The target is phosphoglycolate phosphatase from Bilophila.

Target sequence: MMQSSVTTLASLLERTFPAGLSGLIFDCDGVMVDSRDVNIGYYNLLLREVGKPPITPEQAGYVQMSTAKEALEYIFSPEELKLLPAIAERYPYRDVALPQLELEPGLADMLHWLRERGVRLGIHTNRGSGMWDLLARFNLCEMFDPVMTAEIVPSKPDPAGVHRILETWKFGPESVGFIGDSATDAAAAQGGGVPLLAYNSPDLPAAVHVDNFAHLRSALERLPRLGRT

Starting minibinder sequence: SSEAEKKLAEAFKKYEEAEKKFLEAQKKWLESGKKDEELKKELDEADEEFYEAFKELIEEEDKEFIERYKDVASEDDLLKLLKLFRKF

Here is the predicted structure of the unmutated complex.
Amino acid sequence: MMQSSVTTLASLLERTFPAGLSGLIFDCDGVMVDSRDVNIGYYNLLLREVGKPPITPEQAGYVQMSTAKEALEYIFSPEELKLLPAIAERYPYRDVALPQLELEPGLADMLHWLRERGVRLGIHTNRGSGMWDLLARFNLCEMFDPVMTAEIVPSKPDPAGVHRILETWKFGPESVGFIGDSATDAAAAQGGGVPLLAYNSPDLPAAVHVDNFAHLRSALERLPRLGRT
Amino acid sequence: SSEAEKKLAEAFKKYEEAEKKFLEAQKKWLESGKKDEELKKELDEADEEFYEAFKELIEEEDKEFIERYKDVASEDDLLKLLKLFRKF
């Protein structure tokens, strides 16, 4: 079963990247970390502190694909927004939310293995500069170049971040994959001309579906051209 | 408000023009097989212009945010809010 799954994945990767794989772009939330419940918990903490009920299903859906600015403006009125800095000083995201996050299984080992083989690694996230706090928590600050945050490029689904990464790497989109989990990832990848590798998202239309980074690593190991040389 | 909105609209227009220029330059360079030095120079210049236009857009968005909410919160509170948005 597992060996058959890796063989099938390897064949699909070879067809998807016929010229080889030179770079991988990673989404953060839902790919590197399973952050949904942790982030909702933090928004609920903020809501509680201003005397409001927990996040609604509509709000939860919106914030999963939004920057912090977009999310907070959606959830809170202007009068409530002015209260949030003091609340966040008492309960900083870095101290309350980040410690609850864990890297997805097999990710760290795969990232180190890919870097050793000369594969370029980049991030395209709708998170702000707080992305660096997350990378520091997991000792990954030197693993990615570039790191595209909401302060540097327009947020997904806009493909500008993908275009910027491709320009930084100086090679074509046909040798680059985008590992994501959402419709905004799919749209950004499509607009950038790079295949989507959907992580733990079987219903998301994608060139490749991945549910295990150890399996992805094993499949990539079979690719004839992996890395810059 | 009107002046901040005008500056934001100008920055957005510059951003859109720079993005289009960058995408066209990228397409040409990729179609050349990545071997045309003149197209590469054009792409690098367009990339730099795009990056700077986006930075200016973000700055004008921040100024418009402060102007929009100036009657609801102090400028100090609004600056703290902008800082908070970056910490997630």

All structures and effects described here are predictions from a model, and none has been checked by experiment.

The first mutant, F65K, is predicted to bind more weakly than the starting design, which remains the baseline. In binder helix 2, F65 rests against target K69. Lysine removes the ring and could bring a like charge near K69, but the mutant cannot be placed reliably on the target, so its contacts are unknown.

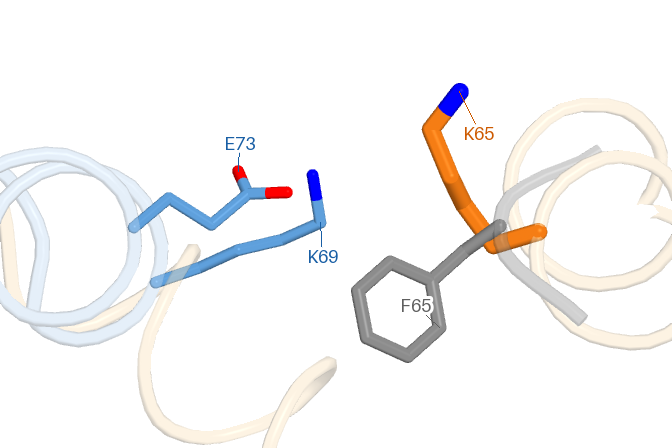
F65K overlaid on the earlier design's pose near target K69 and E73, with the old side chain gray, the new one orange and target residues blue. Dashes in these pictures mark polar contacts in a single prediction; some don't hold up in repeat predictions, and the text doesn't count them.

A73V leaves predicted binding about the same and is not kept. Either side chain in this binder loop touches target K82. The neighboring binder V72 loses its backbone hydrogen bond to K82, while binder F54 picks up target E151.

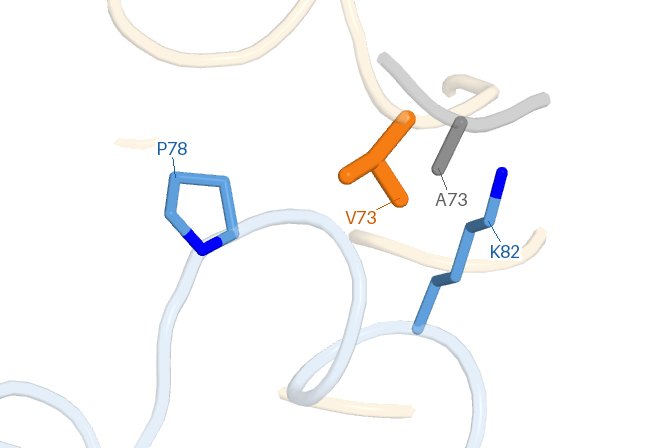
A73V with target P78 and K82.

With L81M, in binder helix 3, the modelled interaction gets weaker. The leucine sits against target L81 and P85; methionine keeps both and also reaches K82. The contacts do not explain the loss, though a branched, less flexible side chain may suit this nonpolar patch better. Leucine stays.

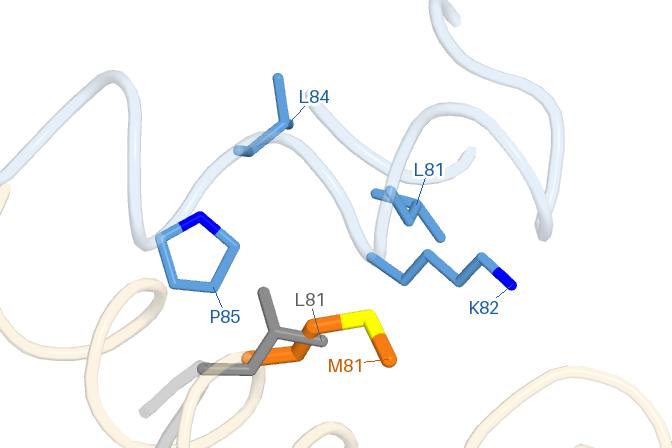
L81M with target L81, K82, L84 and P85.

Y51E comes out ahead in the prediction and becomes the baseline. The tyrosine in binder helix 2 only grazes target I152 and R164, whereas glutamate forms a salt bridge with R164. Binder F22 and F50 also come to rest against that arginine. The gain probably comes from trading an underused ring for a complementary charge.

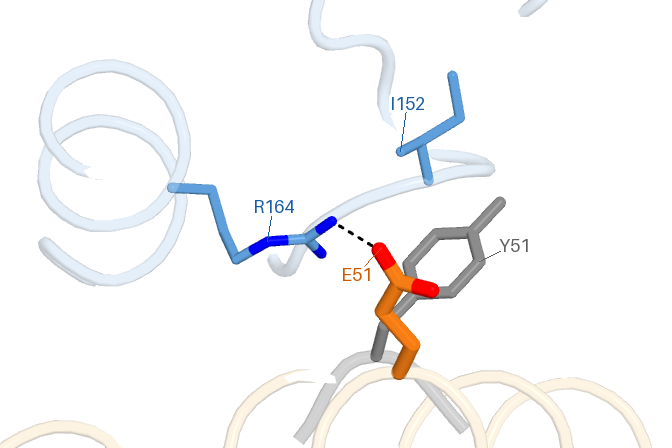
Y51E with target I152 and R164.

For K34R/V72I/K80T, predicted binding is essentially unchanged. In a binder loop, R34 exchanges the lysine's hydrogen bond to the target K170 backbone for contact with F171 and a salt bridge to E174. At the end of helix 2, I72 touches target K82 but gives up valine's backbone hydrogen bond to it and the contacts with P78 and E79. T80 meets target P85 just as lysine does. Gains and losses may cancel, and none of these mutations is carried forward.

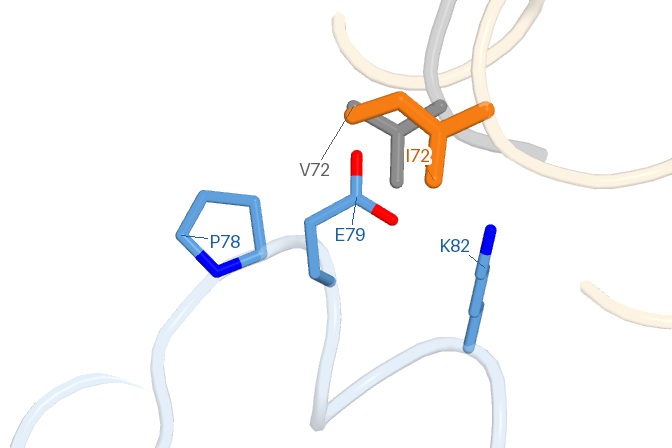
V72I with target P78, E79 and K82.

F88Q brings a predicted loss and is dropped. The binder's C-terminal phenylalanine nestles among target Y42, Y43, A68, L72 and Y93, while glutamine makes only glancing contacts in the area. This aromatic and aliphatic pocket appears to need a large nonpolar group, which a polar amide cannot supply.

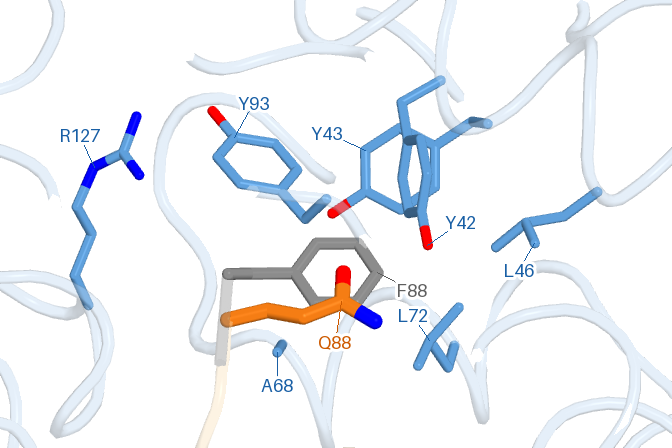
F88Q with target Y42, Y43, L46, A68, L72, Y93 and R127.

F54A makes little difference to the modelled interaction, and the baseline stands. In binder helix 2, F54 covers target I152, V153 and P154, a stretch that alanine hardly reaches. Small shifts elsewhere, such as binder F50 meeting target H163, might compensate. Evidently a ring can look well seated without being essential to the prediction.

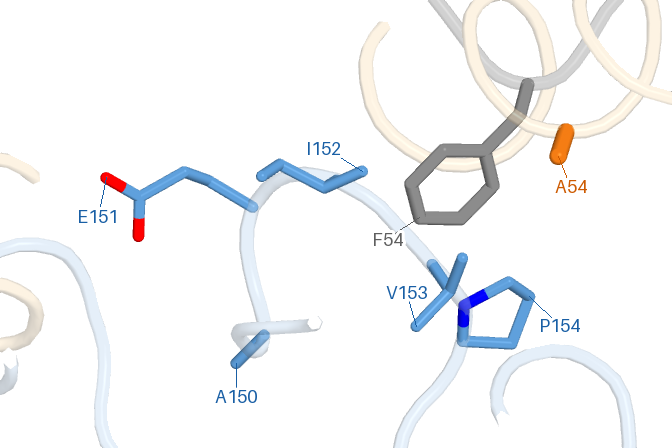
F54A with the target stretch from A150 to P154.

F65I is predicted to bind much more weakly and is discarded. Isoleucine still touches target K69, and although binder W29 loses contact with target K170, the contacts do not account for so large a drop. Since both lysine and isoleucine fall behind here, charge cannot be the whole story. The flat aromatic face of F65 may be what suits the long side chain of K69.

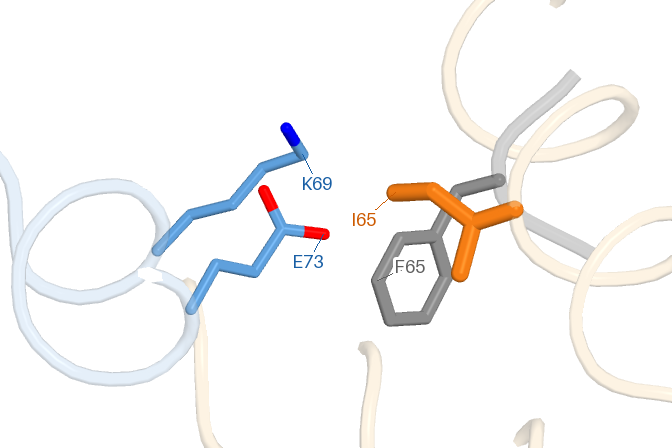
F65I with target K69 and E73.

Predicted binding is much stronger for L23F/I58K, the new baseline. In binder helix 1, L23 contacts only target H163, while phenylalanine extends across P159 and A160 as well. Position 58, in helix 2, remains peripheral, with lysine brushing target A150 and E151. Binder Q26 also gains contact with H163, and binder F50 with P154. Broader coverage by F23 is the likelier cause, but neither mutation is tested alone.

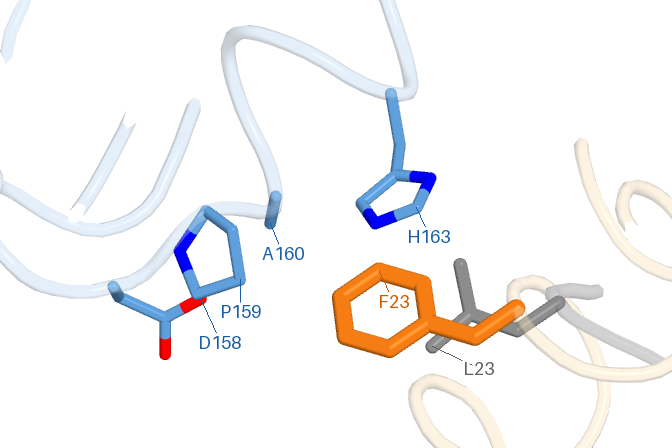
L23F with target D158, P159, A160 and H163.

K40N/D47N/R86K gives a further predicted gain and is carried forward. In binder helix 2, K40 lies close to the like-charged target K170, and asparagine turns that encounter into a hydrogen bond. D47 forms a salt bridge with target R164 but also sits near the acidic E167; N47 hydrogen-bonds to R164 without that conflict. In helix 3, K86 loses arginine's salt bridge to target E151, yet still touches it and keeps the backbone-to-backbone hydrogen bonds with S129 and G130. Binder K34 also gains a salt bridge to target E174. Relief of repulsion is a plausible reason for the gain, though the individual contributions cannot be separated.

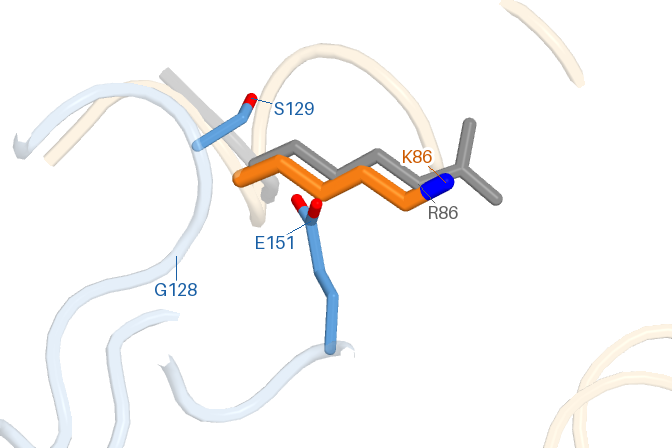
R86K with target G128, S129 and E151.

L30F/D77E/F85M comes out level with the baseline in the prediction and is not adopted. In binder helix 1, F30 adds target L166 and G172 to leucine's contact with P173. In helix 3, E77 is as marginal as the aspartate, skimming target K82 and P85, and M85 retains phenylalanine's contacts with target K69 and L72. The extra coverage at position 30 yields no net benefit in this combination.

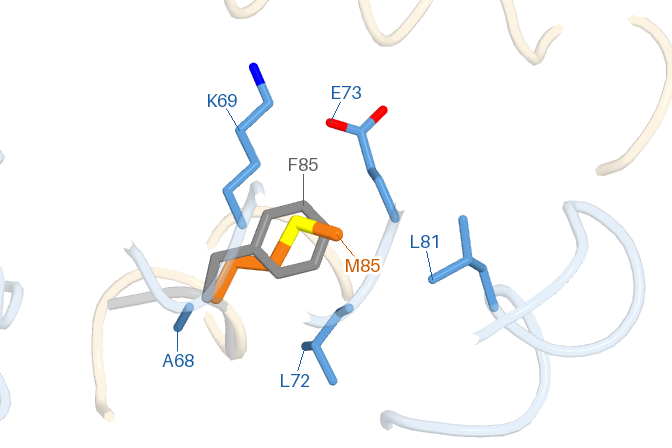
F85M with target A68, K69, L72, E73 and L81.

With D77N alone, the modelled interaction again holds steady. Where the binder's aspartate only brushes target P85, asparagine makes a hydrogen bond to the backbone of target K82. A bond at the rim may add little, since water could satisfy the same groups. D77 is retained.

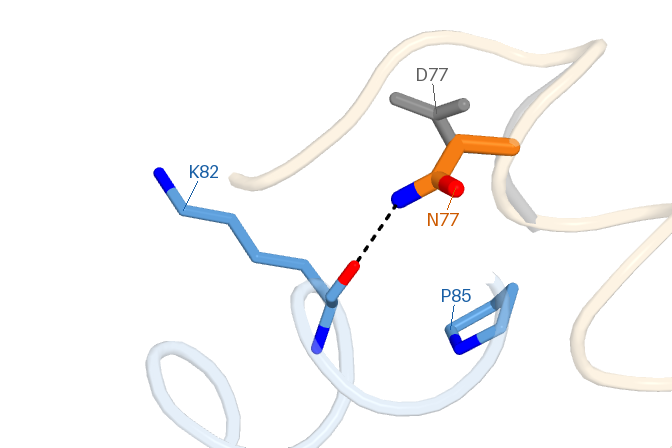
D77N with target K82 and P85.

W29F/F85M comes out behind in the prediction and is set aside. In binder helix 1, W29 leans on target K170, which the smaller phenylalanine scarcely reaches. M85 again preserves the contacts with target K69 and L72. Because F85M also appears in a neutral mutant, suspicion falls on the loss of tryptophan, although that mutation is not isolated.

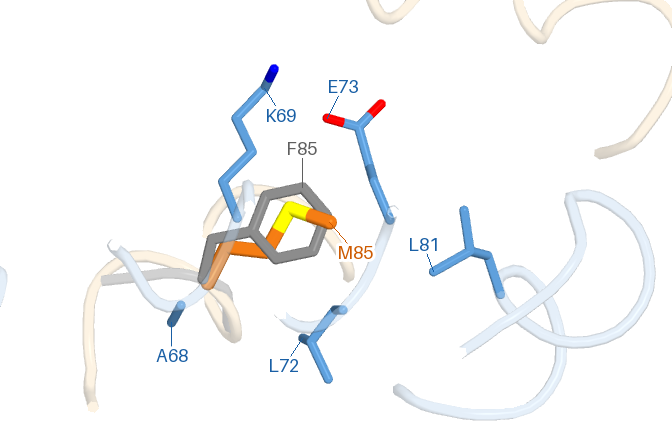
F85M, from the W29F/F85M mutant, with target A68, K69, L72, E73 and L81.

F50Y/A73L causes a large predicted loss, so the baseline is unchanged. In binder helix 2, F50 spans target P154, A160 and R164, but tyrosine keeps only A160. Binder F23 also loses target P159 and A160, and binder F22 loses R164. In the loop, L73 touches target K82 as alanine does. The added hydroxyl may disrupt a snug cluster of rings, but leucine could share the blame, even though the smaller valine is tolerated at position 73.

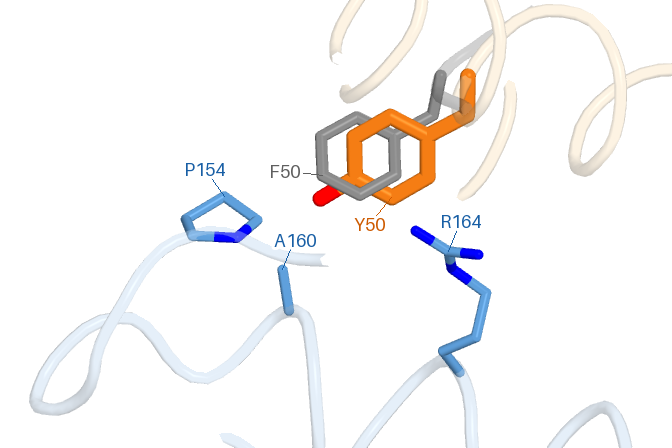
F50Y with target P154, A160 and R164.

L30F/F85M is predicted to bind about as tightly as the baseline and is not kept. Binder F30 again extends from target P173 to L166 and G172, and M85 takes over phenylalanine's contacts with target K69 and L72. The pair is therefore neutral with or without D77E.

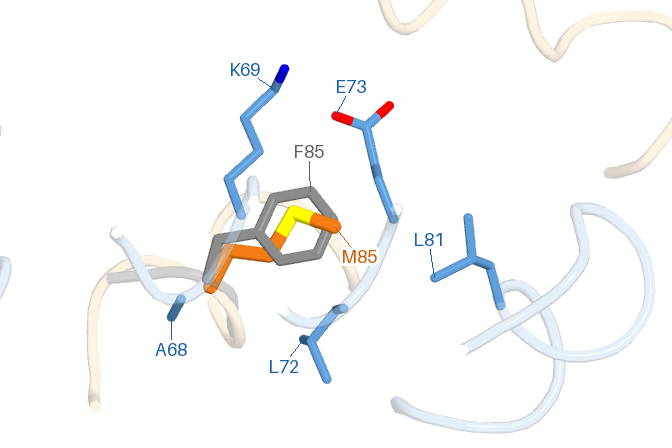
F85M, from the L30F/F85M mutant, with target A68, K69, L72, E73 and L81.

The best design overall carries L23F/K40N/D47N/Y51E/I58K/R86K. It is predicted to bind much more tightly than the starting design, with a confidently modelled interface.

Final sequence: SSEAEKKLAEAFKKYEEAEKKFFEAQKKWLESGKKDEELNKELDEANEEFEEAFKELKEEEDKEFIERYKDVASEDDLLKLLKLFKKF

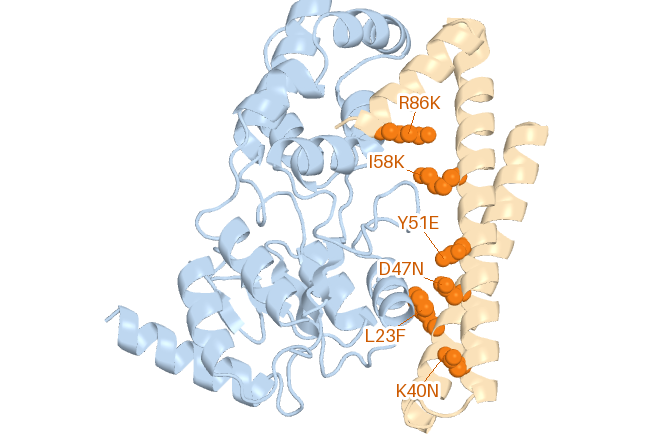
The final complex, with the target pale blue, the binder pale orange and side chains that differ from the start shown as orange spheres.

On one side of the interface, the predictions favor binder F88 in the pocket formed by target Y42, Y43, A68 and L72, binder F65 against target K69, and binder L81 on target L81 and P85. On the other, they favor an acidic residue at binder position 51 to pair with target R164. With less certainty, because the evidence comes from combined mutations, they also favor binder F23 and F50 around target P159, A160 and R164, binder W29 beside target K170, and neutral amides at binder positions 40 and 47, where the target mixes positive and negative charges.

The predictions argue against a polar side chain at binder position 88, lysine or isoleucine at 65, methionine at 81, and probably tyrosine at 50 or a smaller ring at 29. Binder positions 30, 54, 77 and 85 appear more forgiving, and added contacts at 30 and 77 bring no predicted gain. What this target seems to reward is well-fitted nonpolar side chains, with complementary charges around them and fewer like charges side by side.